# Refining a minibinder against a PTS EIIA type-4 domain

Target, a PTS EIIA type-4 domain-containing protein: MLGVILTGHGSFATGLFEAATQIIGEQTQFNAVNFTDGMSSEQLAEQLNTALKQCDRGQGVICLTDIVGGSPFRLAAMLSYQYNNMEVISGTNLPLLLEILLQREDLDLATIRQETIENGQRAITSLWHEHQKKSPKNEECSDGI

Starting binder: SRRRRRRRAERIIRRLMKLVKAGRISAKTALAVLYTLAPDDPEAQELLFRLIKRYKRENGLPV

The predicted pose of the binder on its target:
């Protein structure tokens, strides 16, 4: 089964880990690594490498990060250059995490990175946007020619 | 595509049903997760609802 690592600034990783655990229960091969104030790049890299060893069972690992251009993303990317079976995703939200956790037993790394990112993006919505979707007139116009 | 959307929904439903049957999540939580992951798929939502009701009926659980 694919391993999953959460990492990001502050309590991003443990916050999402706890939310997913509350919603779908405890998951195996699933680790969280916080990048806290005062943590060095060396300390973060060591913790990421430990998490990788704990969750990798030879089928690959997905590292889910908060923002591109931050130390969590950069260090995970550096690890991915050393491990052929690792992918790094930024901009993680809870729906993306839940989808990956629920689908990783059935999908390989290449399929999961291709199919899940768009679904995570689509989960971001607003009350205003949801109200626009319920308009029959808009649907009729979109079915034009 | 409709086929890809159907296969994805079926995988998610199968995983949620496993968690419900194992007592790992509630029926209400399983439905909420599916609504989050497939908000525009009422057929998938109805299918999960029916599967949970059938499971509960077959095992003497409150519906």

The site has two characters. The target's I23, I24, P95 and L102 offer nonpolar surface to binder residues including L16, L19, T29 and L37. Alongside, the target's acidic E99, E105, D106 and E115 pair with arginines on the binder's first helix.

All structures and binding effects here are computed predictions, not measurements. Each design places its replacements on the incumbent, the best binder so far.

## 1. L16F+L19Q+R24K

Predicted target engagement after L16F+L19Q+R24K is reduced relative to the starting binder. Originally, L16 rests on target L102, L19 on target I24, and R24 hydrogen-bonds to the target's E26 backbone. The variant has no reliable placement. Enlarging one leucine and making the other polar could disrupt nonpolar packing, but no single replacement can be blamed.

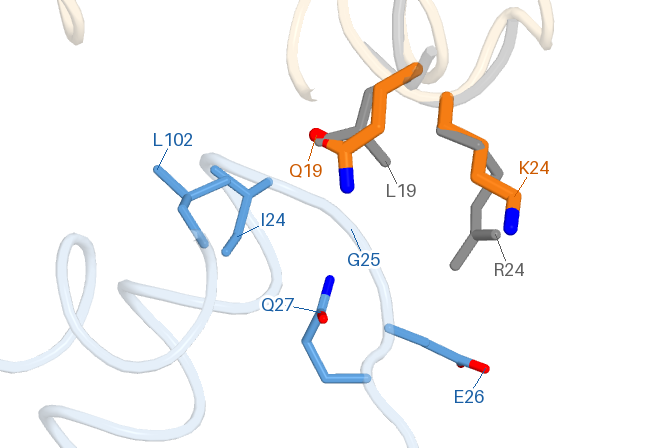
L19Q and R24K near target I24, G25, E26, Q27 and L102, with old side chains gray, new ones orange and target residues blue. The close-ups each come from a single predicted structure, whose polar contacts are dashed; the description keeps to bonds found in a majority of the models.

## 2. D40S

The way I see it, D40S is a non-event for predicted binding. Serine cannot keep the aspartate's salt bridge to target K133 and finds no lasting substitute, so that pairing appears dispensable.

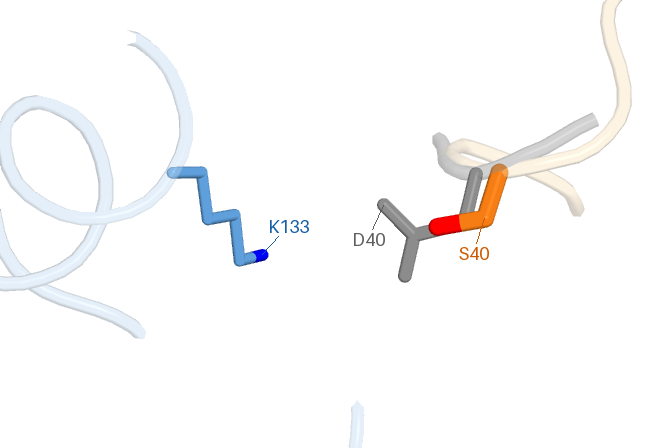
D40S beside target K133.

## 3. R2A+E10A+S26T

R2A+E10A+S26T does not appreciably alter the binder's computed affinity. None of these positions holds a contact with the target, before or after. The bridge from binder D40 to target K133 also lapses, again without evident cost.

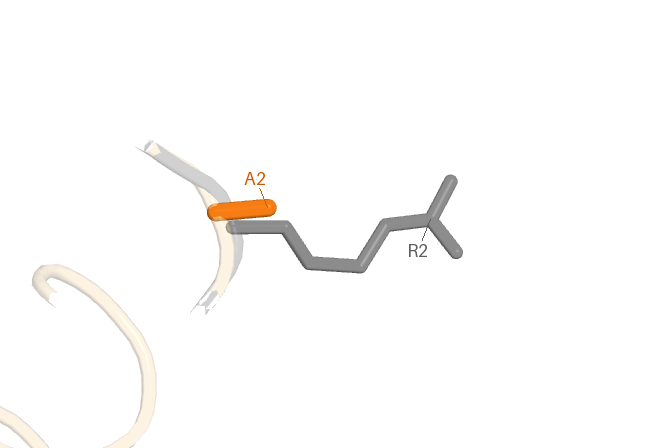
R2A, with no target residue near enough to draw.

## 4. L19I

The L19I variant is predicted to bind about as tightly as the incumbent. Isoleucine packs against target I24 as leucine does, suggesting that either branching pattern suits this nonpolar spot. Binder D40 again lets go of target K133.

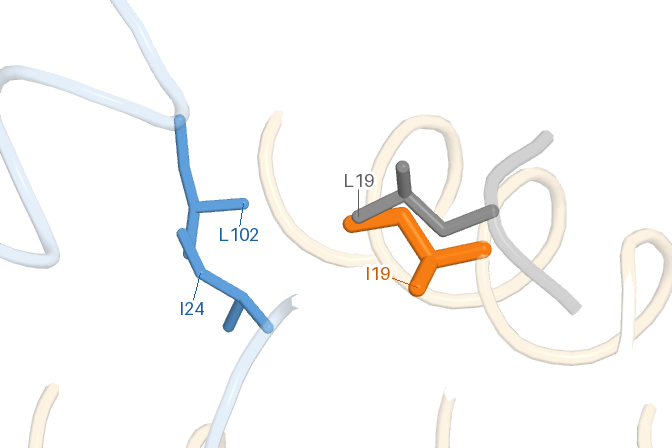
L19I with target I24 and L102.

## 5. T29I

Modelled affinity after T29I is essentially unchanged. Both side chains lie against target I23, and trading a hydroxyl for more hydrocarbon brings no apparent benefit.

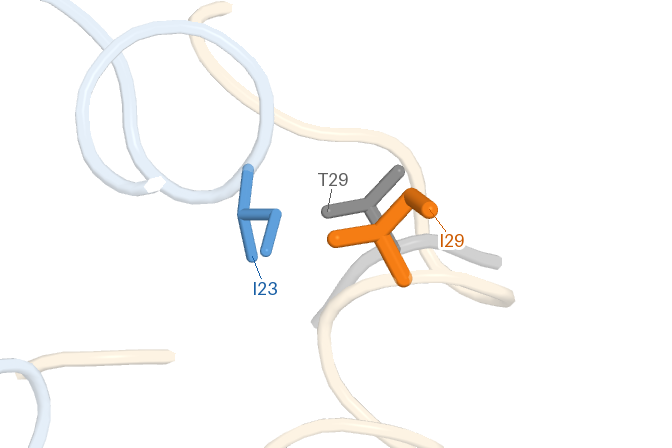
T29I beside target I23.

## 6. R24K+T29N

R24K+T29N improves predicted target engagement, and this design becomes the incumbent. K24 gives up arginine's hydrogen bond to the target's E26 backbone and only brushes that region. N29 exchanges packing on target I23 for a hydrogen bond to its backbone, a natural job for an amide.

Elsewhere, binder K18 gains a salt bridge to target E105, and binder I25 reaches target I23. The interface may be settling differently, though I cannot divide the credit between the replacements.

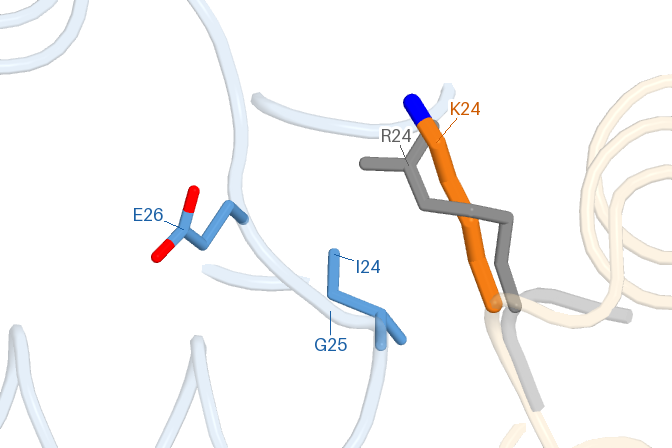
R24K with target I24, G25 and E26.

## 7. R11N+R14E+N29Y

I read R11N+R14E+N29Y as a loss for predicted binding. R11 hydrogen-bonds to target Q103, packs on D106 and L107, and pairs with E115; the shorter, neutral asparagine merely grazes Q103 and D106. R14E removes a salt bridge and puts a like charge near target D106. Y29 packs on target I23 without the backbone hydrogen bond.

Binder R4 picks up target E115, while binder K18 loses target E105. I suspect R11N most, given its many lost partners, but it is not isolated.

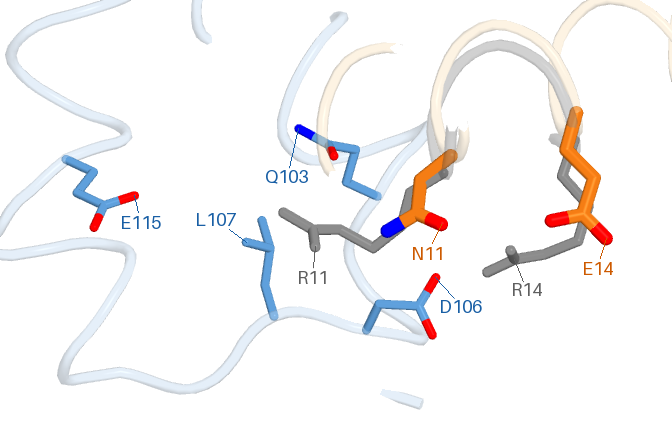
R11N and R14E with target Q103, D106, L107 and E115.

## 8. R14Q+L37G

R14Q+L37G sharply decreases the binder's computed affinity. In the incumbent, R14 pairs with target D106 and L37 packs on target P95 and E99; the variant's position on the target is uncertain. Glycine removes the packing side chain and may loosen the second helix, though the lost charge could also contribute.

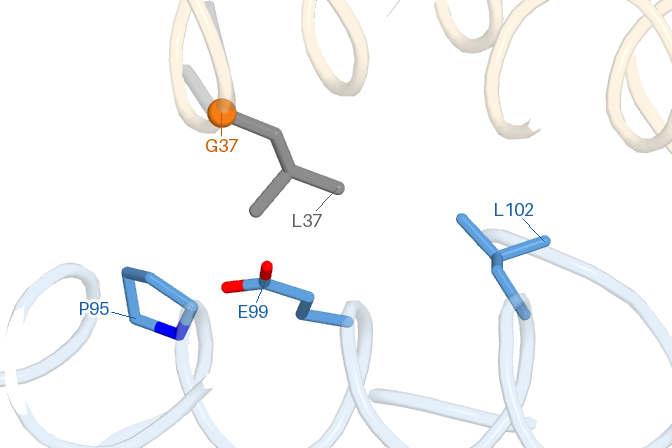
L37G with target P95, E99 and L102.

## 9. R2E

The R2E variant is expected to bind about as tightly as the incumbent. Neither residue engages the target consistently, which probably explains why reversing this charge is tolerated despite the acidic site.

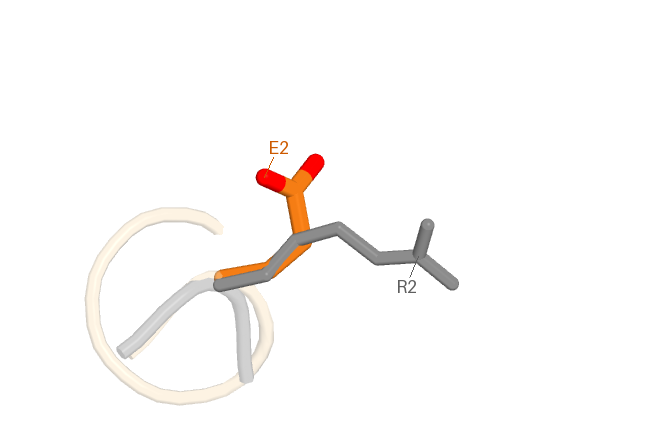
R2E, with no target residue close enough to show.

## 10. R14K+K18Q

Predicted affinity after R14K+K18Q stays about level. K14 does not maintain the bridge to target D106, and Q18 only skims target E105, formerly the lysine's salt-bridge partner. Binder R15 also loses its packing on E105 and its bridge to D106. These charge pairs seem to contribute little, perhaps because water competes for them.

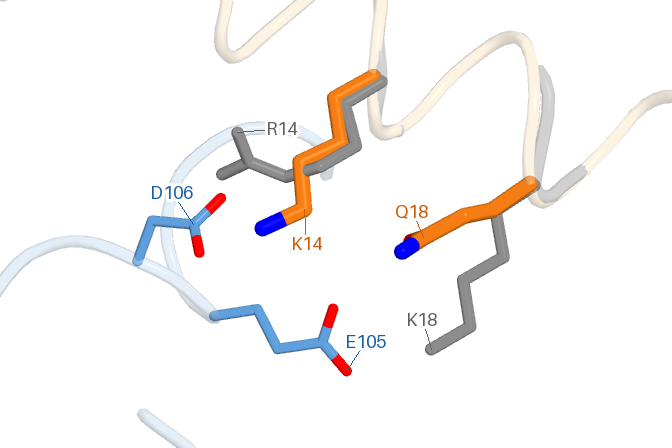
R14K and K18Q with target E105 and D106.

## 11. I25A

I25A improves modelled target engagement and is carried forward. Isoleucine packs on target I23 and I24, whereas alanine hardly reaches them. In exchange, binder L19 regains packing on target I24, and binder K24 forms a main-chain hydrogen bond with target G25 and another bond to the E26 backbone. Binder N29 loses its bond to target I23.

My inference is that removing bulk lets the binder's loop sit better against the target's backbone.

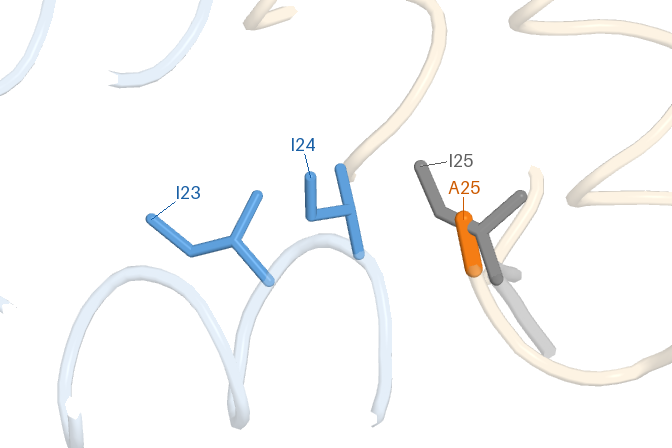
I25A with target I23 and I24.

## 12. K24Q

As I see it, K24Q makes little difference to predicted binding. Glutamine keeps both hydrogen bonds to the backbone of target G25 and E26, losing only the packing on G25. A positive charge seems unnecessary here.

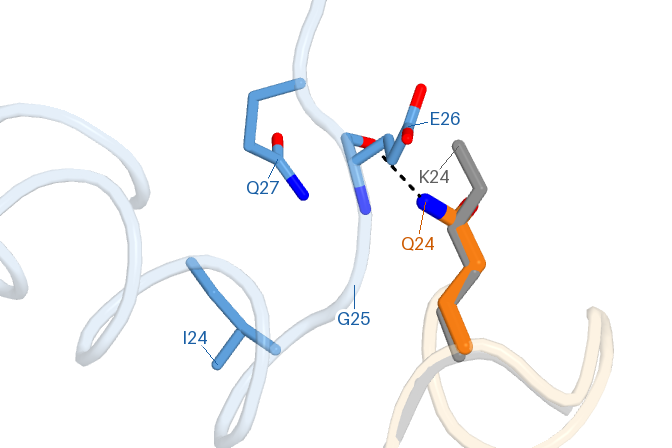
K24Q with target I24, G25, E26 and Q27.

## 13. L37W

L37W greatly decreases the binder's computed affinity. Leucine packs on target P95 and E99, but the much larger tryptophan makes only glancing contact with E99. This lone replacement suggests that fit matters more here than hydrophobic area, and makes L37G the likelier culprit in design 8.

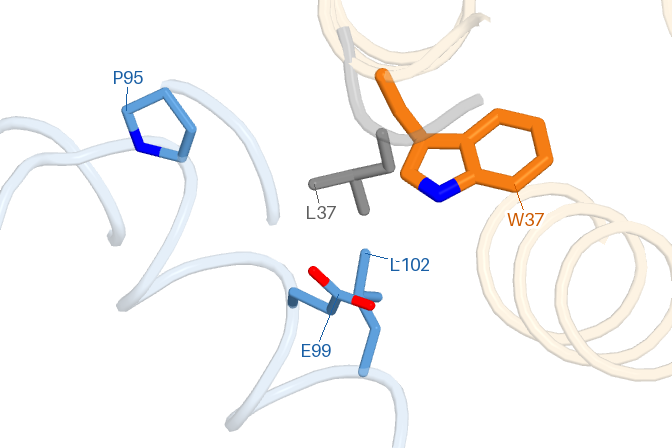
L37W with target P95, E99 and L102.

## 14. R14Y

The R14Y variant is predicted to bind about as tightly as the incumbent. Tyrosine drops the salt bridge to target D106 and makes no stable contact instead. Tested alone, this bridge proves expendable in the model.

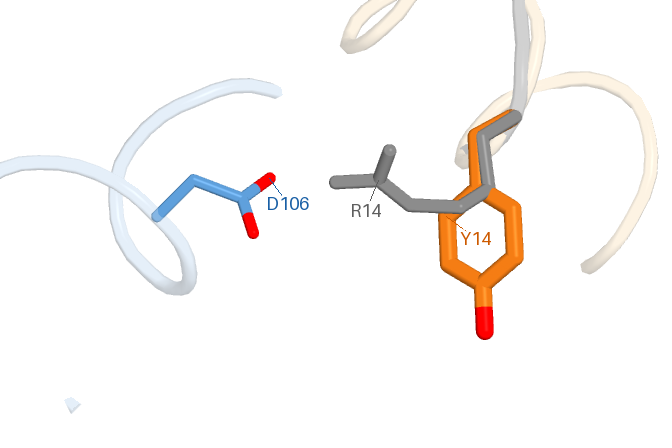
R14Y beside target D106.

## 15. K24V+A25M+L37R

Expected affinity after K24V+A25M+L37R is greatly reduced. The incumbent has K24 bonded to the target's G25 and E26 backbone, A25 just short of packing on target I23 and I24, and L37 against target P95 and E99. The variant has no dependable docking arrangement.

Methionine restores bulk to the loop, valine may constrain it, and arginine puts charge where leucine packs. Any could hurt, and the nearby acidic E99 of the target is apparently no rescue.

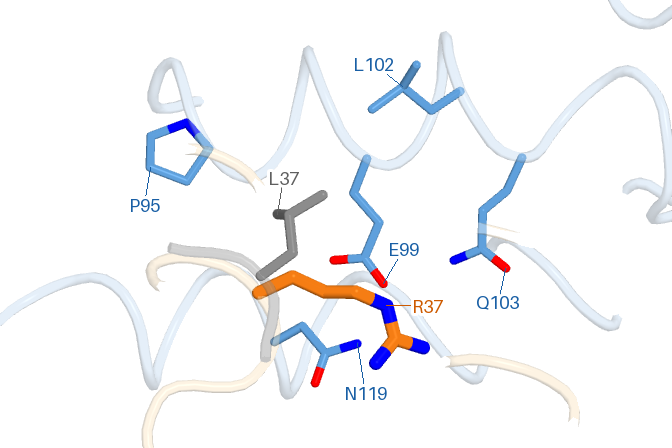
L37R with target P95, E99, L102, Q103 and N119.

## 16. K18Q+L47E

With K18Q+L47E, predicted target engagement is comparable to the incumbent's. K18 now has only marginal contact with target E105, as does glutamine. Position 47, on the binder's third helix, has no regular target partner either way, so little is at stake.

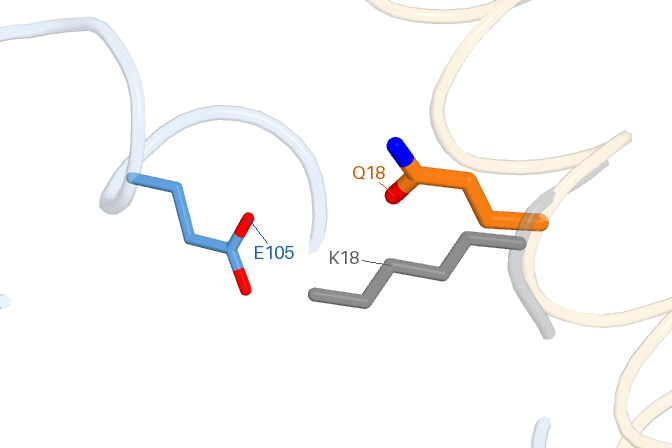
K18Q beside target E105.

## 17. R3A+K18Q+L31Y

I take R3A+K18Q+L31Y to be neutral for predicted binding. Positions 3 and 31 stay out of steady contact, and Q18 loses the faint touch on target E105. Binder N29 recovers its bond to the target's I23 backbone while binder R15 stops packing on target E105, with no evident net effect.

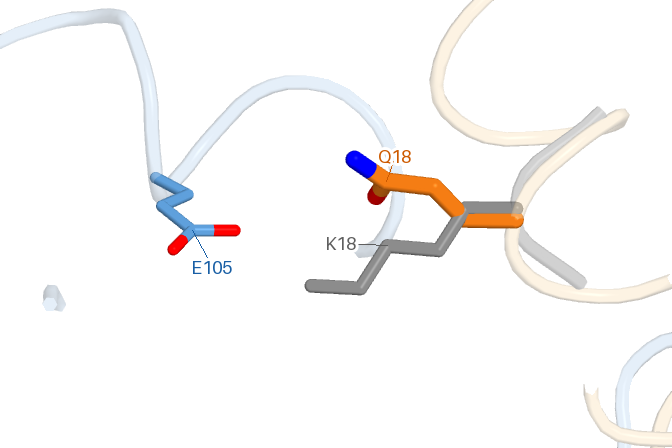
K18Q and target E105.

## 18. K18Q+A38M+D41N

K18Q+A38M+D41N increases the binder's computed affinity, making this the incumbent. Q18 loses lysine's slight contact with target E105, and loop positions 38 and 41 have no persistent target contacts before or after. The contacts do not explain the gain. K18Q appears in three earlier neutral designs, which hints at the loop replacements, but none of the three is tested alone.

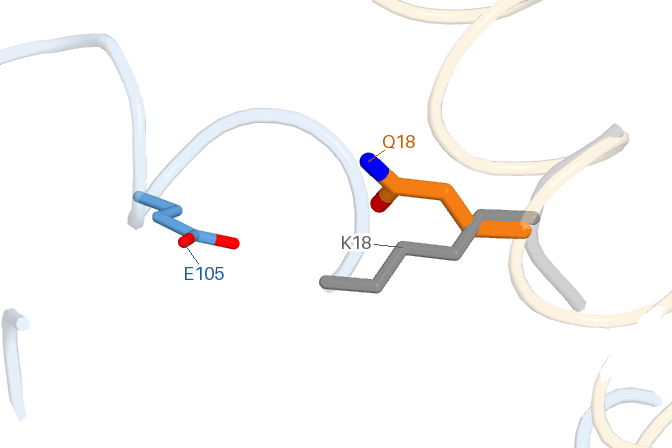
K18Q shown with target E105.

## The resulting binder

Design 18 is the best overall, carrying K18Q+R24K+I25A+T29N+A38M+D41N. It is predicted to bind far better than the starting binder, with a confidently modelled interface.

Final sequence: SRRRRRRRAERIIRRLMQLVKAGKASAKNALAVLYTLMPDNPEAQELLFRLIKRYKRENGLPV

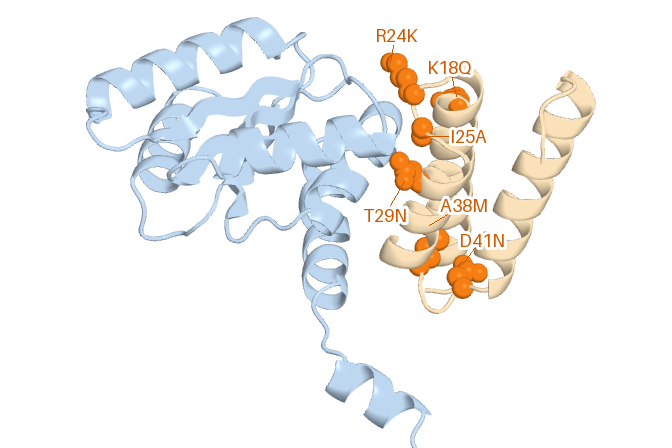
The final complex, with the target pale blue, the binder pale orange and side chains that differ from the start as orange spheres.

## What this target wants

The predictions favor well-fitted aliphatic side chains on the nonpolar patches. Keep binder L37 against target P95 and E99, with T36 also on P95: tryptophan at 37 is very costly, and glycine and arginine appear only in much poorer designs. Keep L16 on target L102, and leucine or isoleucine at 19 on target I24. Aromatic or polar replacements at these two positions warrant caution, though they are only tested together.

In the binder's loop, the predictions favor a small residue at 25, and lysine or glutamine at 24 to meet the target's G25 and E26 backbone. Asparagine at 29 arrives with a gain, but ends up packing on target I23 without its hydrogen bond.

Along the acidic stretch, the favored design retains binder R8 against target E99, R15 against E105 and R11 against Q103 and E115, although none is replaced alone. The salt bridges from binder positions 14, 18 and 40 look optional. Avoid bulk at 25 and 37, and do not assume that another charge pair means tighter predicted binding.